Target, lactoylglutathione lyase from Gammaproteobacteria (possibly one domain of it): MTVLNCVHHINFIVADIDAAVEAYQSTLGLGPFEYEELPQRGVATARARVGDAWIVLVSPHDEHSVAGRHLKDHGEGFFLLSFGVDNLDQAVAEFAQRGVTPIESSARSGILGWRVADLETEDSLSVRFHLTQAD

Starting minibinder: SEARLRRIDRRYASLLVRLIQYLQLWAEYPHGSPDHLRTIGRIVRTLQRMTAASRERVAVIAAS

A model of the two together, with the target as the first chain:
Amino acid sequence: MTVLNCVHHINFIVADIDAAVEAYQSTLGLGPFEYEELPQRGVATARARVGDAWIVLVSPHDEHSVAGRHLKDHGEGFFLLSFGVDNLDQAVAEFAQRGVTPIESSARSGILGWRVADLETEDSLSVRFHLTQAD
Amino acid sequence: SEARLRRIDRRYASLLVRLIQYLQLWAEYPHGSPDHLRTIGRIVRTLQRMTAASRERVAVIAAS
Repeated sequence: MTVLNCVHHINFIVADIDAAVEAYQSTLGLGPFEYEELPQRGVATARARVGDAWIVLVSPHDEHSVAGRHLKDHGEGFFLLSFGVDNLDQAVAEFAQRGVTPIESSARSGILGWRVADLETEDSLSVRFHLTQAD
Repeated sequence: SEARLRRIDRRYASLLVRLIQYLQLWAEYPHGSPDHLRTIGRIVRTLQRMTAASRERVAVIAAS
């Protein structure tokens, strides 16, 4: 299994999307950022390429959303690491054979139509993991 | 407490710079090679340290 060999994107929770974009541009020289609103998720997002991966800034509008609860409980910072896979359904099935199951729905639409699945990552890893079907 | 927050923020920024460097380096290695896998490990470890810094920041604010 090679799913852990491909970083697709890394999400960071930020309070103010415009301030965060400015800080990332000024501190790291990242850009250009591509903005997208995800109303059903209650977030605004901005993403920039780094190598073959994306850095995605996520600002919650809805304090009761997953992102909003994270911001309240843990502050700004790293939220999740998403590994790219060729076939999301197959990868989810392979993780399930290892006892790692998706949290809630296994697939959902994301930025630019990315198909994603959340993984149960509690206890030993202390990093929230995610899968994204590669283009 | 202000000085402590500034130290945490500087450490977080330094880790973020390192993360970006690792992502750029990762793109140069053949997929699945030993160096590619090693760099992914460094990315994960850097993210763990960033999480620890964020948790420390929350704790410092809560204590003030």

All structures and binding outcomes here are computed predictions, with no affinity measurements behind them.

## Design 1: G32N

G32N was predicted to diminish binding sharply relative to the parent, the best design so far (here the starting sequence). G32 sat in the loop between the binder's two helices and only grazed target N5. The mutant could not be placed reliably on the target. Glycine allows backbone angles that other residues find costly, so the turn may have depended on it.

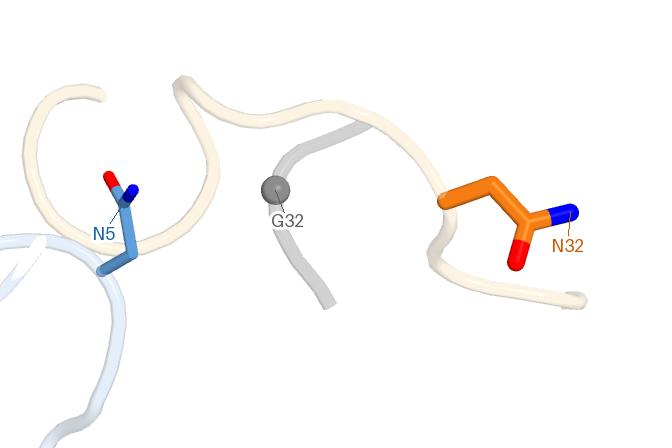
G32N overlaid on the parent's pose near target N5, with the old side chain gray, the new one orange and target residues blue. Here and below, any dashes link polar atoms that lie close in one sampled model; the text follows the consensus of the predictions, so the two can differ.

## Design 2: V58R

With V58R, computed binding went down steeply. In the parent, V58 on helix 2 rested against target H74, whereas the mutant had no dependable pose. A long, charged arginine may not have fitted where a compact valine did.

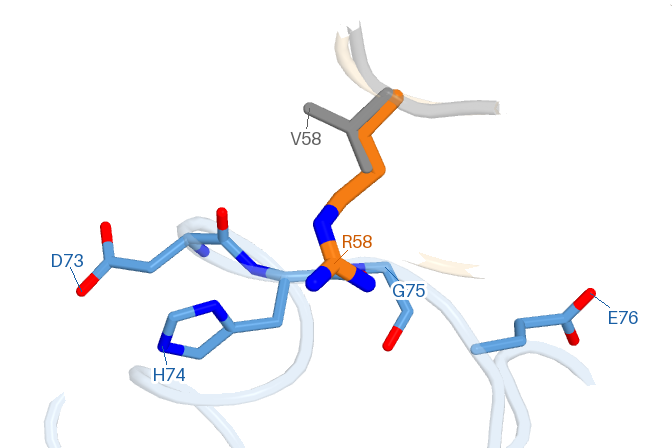
V58R overlaid on the parent's pose, with target D73, H74, G75 and E76.

## Design 3: V44A

V44A underperformed in silico. This helix 2 valine only brushed target L81 and V127, yet the alanine version's placement was uncertain. Such light contacts hardly explain the loss, though valine may also have supported the binder's own packing.

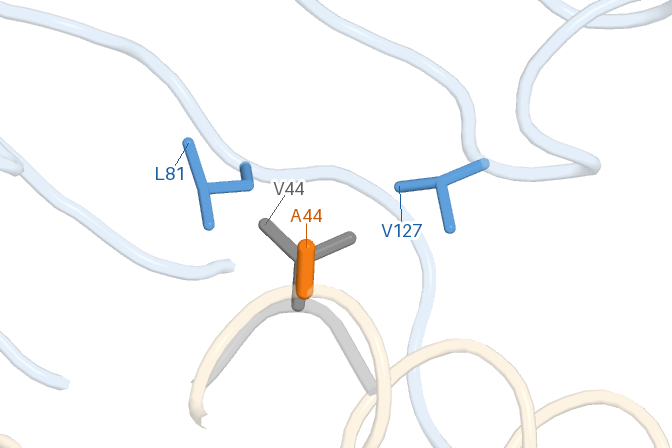
V44A beside target L81 and V127.

## Design 4: I40F

I40F left computed binding essentially unchanged. On helix 2, isoleucine had contacted only target N5, while the larger ring also reached L4, V7 and F83. Binder Y12 gained a contact with target G77, and binder H31 lost its packing against N5. The broader coverage brought no net benefit, and the mutation was not kept here.

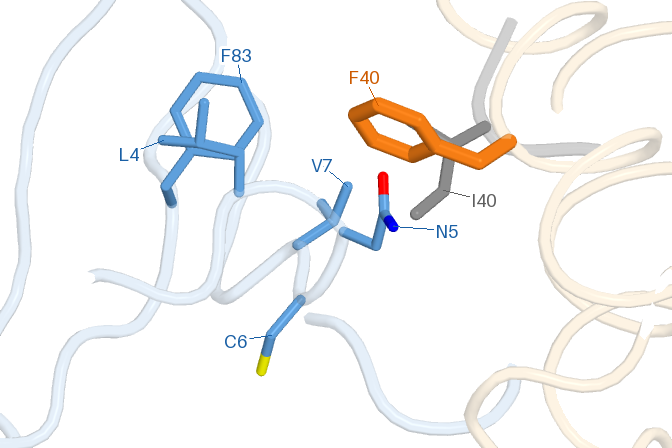
I40F with target L4, N5, C6, V7 and F83.

## Design 5: A62R

A62R was predicted to boost binding greatly, and it became the new parent. Alanine, near the end of helix 2, had made no consistent target contact, and arginine just skimmed target D73. Elsewhere, binder Y12 gained a hydrogen bond to the backbone of target F78. A positive charge near aspartate could have helped, but so slight a contact does not account for the size of the gain.

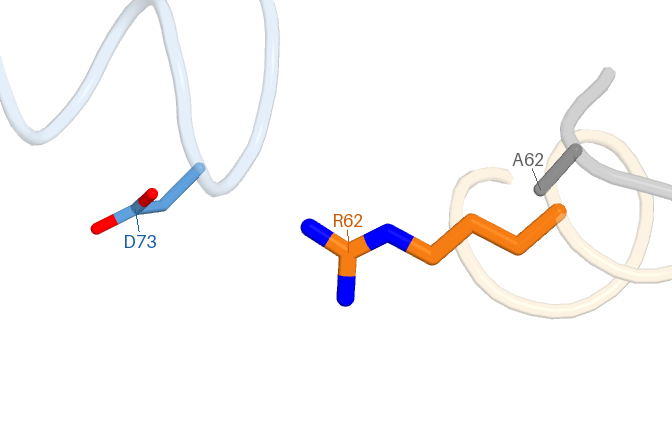
A62R near target D73.

## Design 6: L16N, L19I, L47R

Together, L16N, L19I and L47R underperformed the parent by a wide margin in silico, and no reliable pose emerged. On helix 1, L16 had nestled against target F12, Y24 and L28, and L19 against I10 and F12. On helix 2, L47 had met target I10, F78 and L81. Putting polar and charged groups on this oily surface was probably costly, though no single mutation could be blamed.

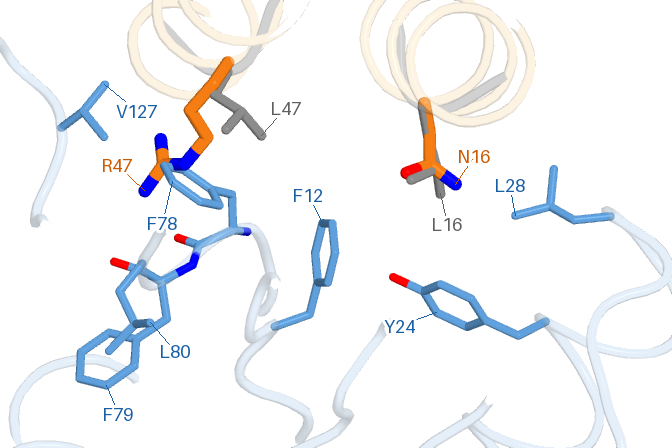
L16N and L47R overlaid on the parent's pose, with target F12, Y24, L28, F78, F79, L80 and V127.

## Design 7: H31K, I40F, S54Q

Computed binding went up with H31K, I40F and S54Q, and all three were carried forward. In the loop, H31 had contacted and hydrogen-bonded to target N5, whereas lysine formed a salt bridge with target D52. F40 expanded from isoleucine's contact with N5 to cover target L4 through V7 and F83. On helix 2, S54 had only grazed target H74 and E76, but the longer glutamine lay against target F78 and hydrogen-bonded to its backbone.

Binder R55 also gained a hydrogen bond to the backbone of target E122. Binder I20 and L23 lost contact with target V50 and I55, respectively, and binder Q48 lost a hydrogen bond to the target's L125 backbone. I40F alone had been neutral in an earlier parent, so credit belongs to the combination.

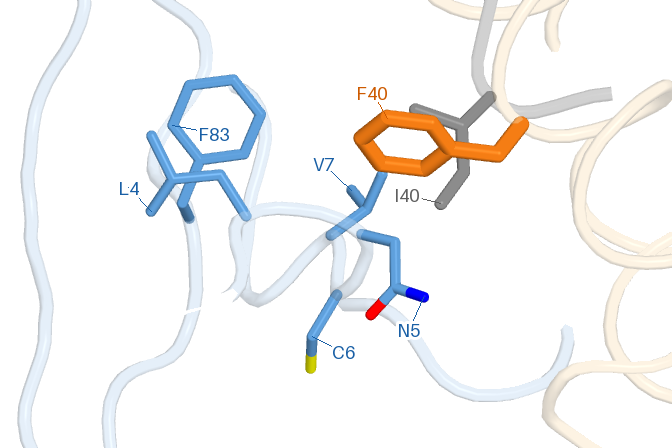
I40F in the triple mutant, with target L4, N5, C6, V7 and F83.

## Design 8: L47Q

L47Q was predicted to diminish binding. Glutamine kept leucine's neighbors, target I10, F78 and L81, but these hydrophobic side chains offered its amide no hydrogen-bonding partner, a likely penalty. The binder also lost K31's salt bridge to target D52 and the hydrogen bonds from T51 and R55 to the backbone of target S126 and E122.

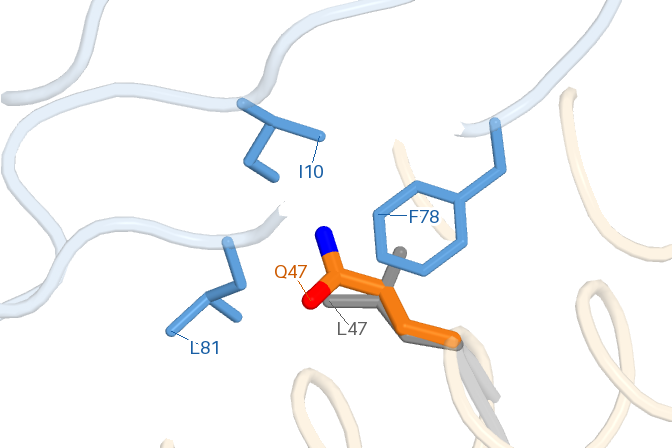
L47Q among target I10, F78 and L81.

## Design 9: R62A

Reverting position 62 with R62A made no appreciable difference in silico, so the parent kept its arginine. Only the faint contact with target D73 disappeared. Whatever arginine had contributed earlier, it seemed dispensable in this background, which argues against D73 being an essential anchor.

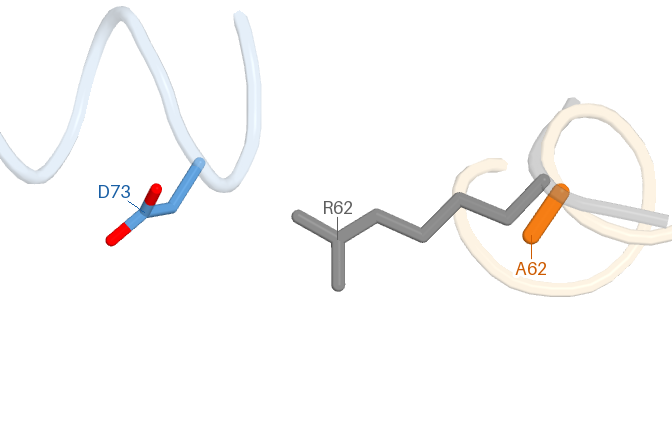
R62A near target D73.

## Design 10: L23W, R55Q, R62K

The combination of L23W, R55Q and R62K sent computed binding far down, with no trustworthy pose. L23 on helix 1 had fitted against target I10 and V50, where tryptophan may have been too bulky. R55 had both a backbone hydrogen bond and a salt bridge with target E122, and neutral glutamine cannot form the latter. R62 had merely brushed target D73, and lysine preserved its charge. The individual effects were not separated.

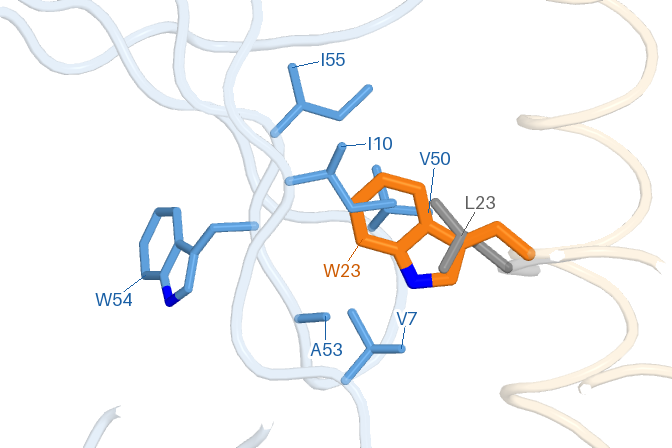
L23W with target V7, I10, V50, A53, W54 and I55.

## Design 11: H36R

H36R outperformed the parent in silico and replaced it. Near the start of helix 2, histidine had made only glancing contact with target N5, while arginine formed a salt bridge with target D52. Binder K31 gave up its own bridge to D52, and binder I43 gained contact with target V7. Arginine on a helix may have been a steadier partner for the aspartate than lysine on a loop.

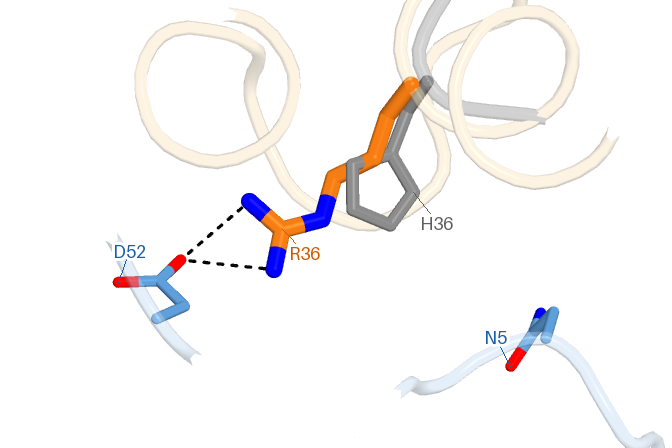
H36R with target N5 and D52.

## Design 12: I43P

I43P was predicted to diminish binding severely. Isoleucine had leaned on target V7, and proline made no lasting target contact. Proline also lacks the backbone NH that a helix needs, so it probably distorted helix 2. Contacts shifted nearby: binder W26 lost target C6 and D52, and A27 lost D52, while binder L23 picked up V7 and K31 picked up N5 and C6.

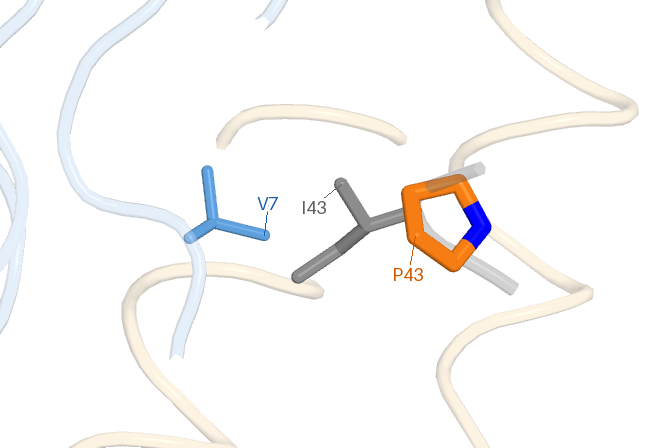
I43P beside target V7.

## Design 13: L16F

Computed binding dropped a long way with L16F. Phenylalanine touched the same target residues as leucine, F12, Y24 and L28. Binder L19, I20 and Q54 even gained contacts, but F40 lost target C6 and I43 lost V7. The bigger ring may have changed how the binder sat, although the contacts alone do not explain so large a drop.

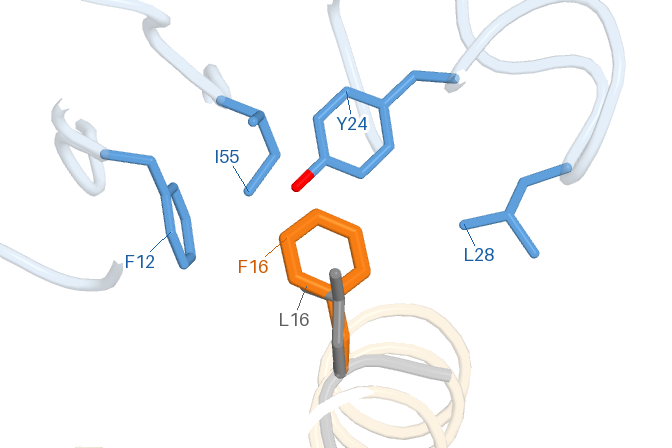
L16F with target F12, Y24, L28 and I55.

## Design 14: I20V

I20V underperformed the parent in silico. Isoleucine on helix 1 had spanned target L30 and I55, whereas valine, one carbon smaller, reached only L30. That carbon probably helped fill the hydrophobic space between the proteins.

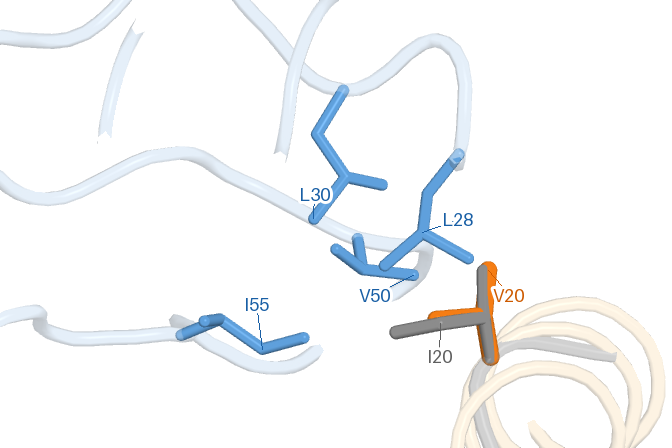
I20V with target L28, L30, V50 and I55.

## Design 15: V17I

For V17I, computed binding stayed about level, and the parent was retained. Both side chains on helix 1 only grazed target L28, so the extra carbon apparently found little to do at this edge of the interface.

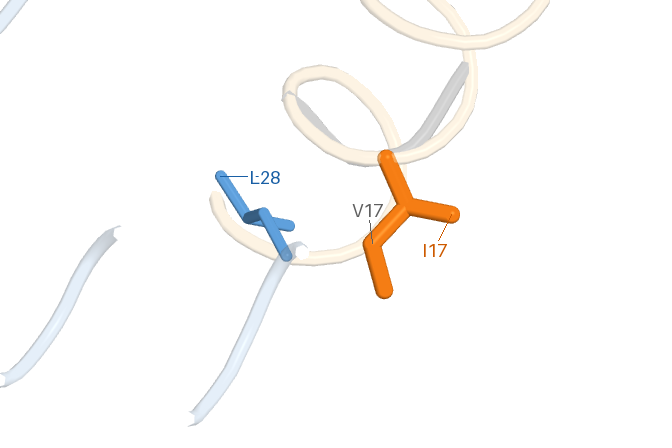
V17I near target L28.

## Design 16: L16M, I43M, M50A

L16M, I43M and M50A were together predicted to diminish binding substantially. M16 kept target F12 and L28 but lost Y24, and M43 still met target V7. On helix 2, alanine at position 50 gave up methionine's contact with target F12. Binder I20, L23 and Q48 gained contacts, but W26, A27 and R36 all lost theirs with target D52. Thinner packing around F12 and the lost salt bridge were plausible causes, though the mutations' shares remained unknown.

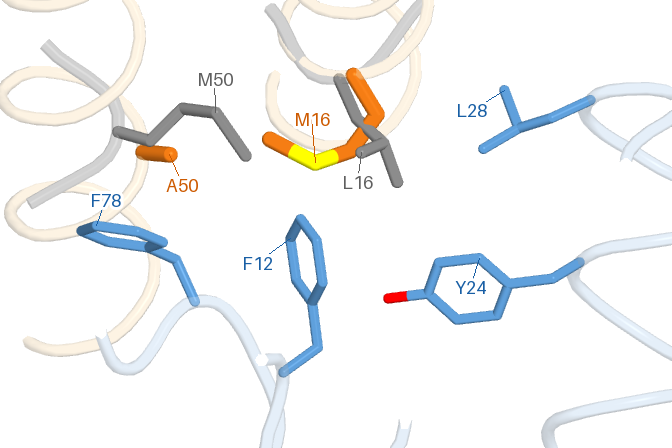
L16M and M50A with target F12, Y24, L28 and F78.

## Design 17: M50L

With M50L, computed binding went down markedly. Methionine had reached target F12, while leucine contacted F78 instead. Binder I20 and Q54 gained contacts, but F40 lost target C6 and I43 lost V7. Like alanine in design 16, leucine missed F12, suggesting that methionine's long, flexible chain mattered beyond its hydrophobicity.

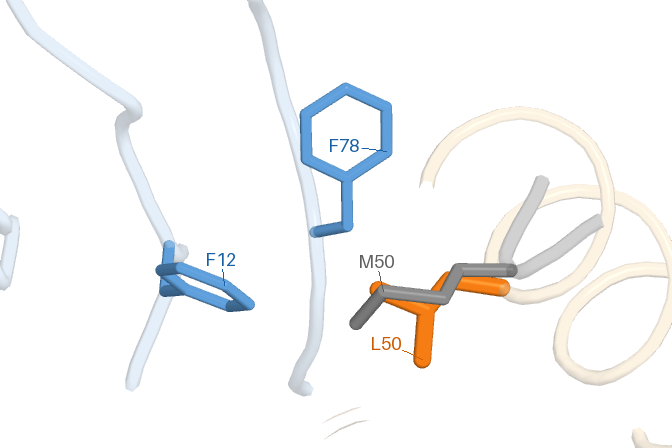
M50L with target F12 and F78.

## The best design and what the target wants

Design 11 was the best overall and far outperformed the start in silico, with a confidently modelled interface. It carried H31K, H36R, I40F, S54Q and A62R.

Its sequence: SEARLRRIDRRYASLLVRLIQYLQLWAEYPKGSPDRLRTFGRIVRTLQRMTAAQRERVAVIRAS

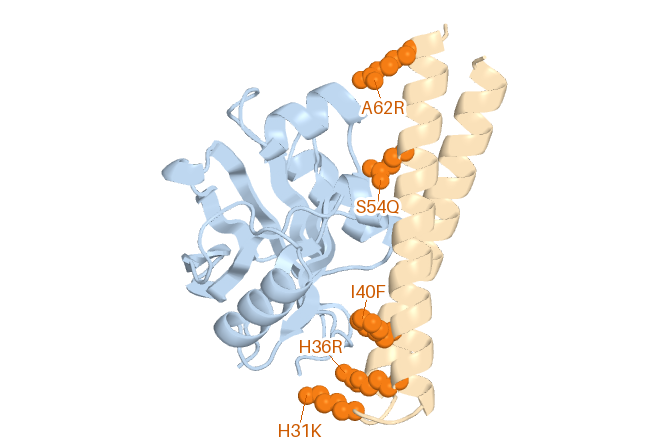
The whole final complex, with the target pale blue, the binder pale orange and side chains that differ from the start as orange spheres.

The predictions favored a closely fitted hydrophobic center: binder L16 against target F12, Y24 and L28, I20 against L30 and I55, L47 against I10, F78 and L81, and M50 reaching F12. Even conservative substitutions at 16, 20 and 50 lowered computed binding. Binder L19 and L23 completed this patch, though they were changed only in combinations. Binder W26, F40 and I43 covered the target's N-terminal stretch around V7, where isoleucine also served at position 40.

Around that center, the predictions favored arginine at binder position 36 to pair with target D52. The best design also used Y12 and Q54 to hydrogen-bond to the target's F78 backbone, and R55 to that of E122, although their separate contributions were not established.

The models argued against polar residues at binder position 47, extra bulk at 16, smaller side chains at 20 or 44, proline within helix 2, asparagine in place of the loop glycine at 32, and arginine at 58.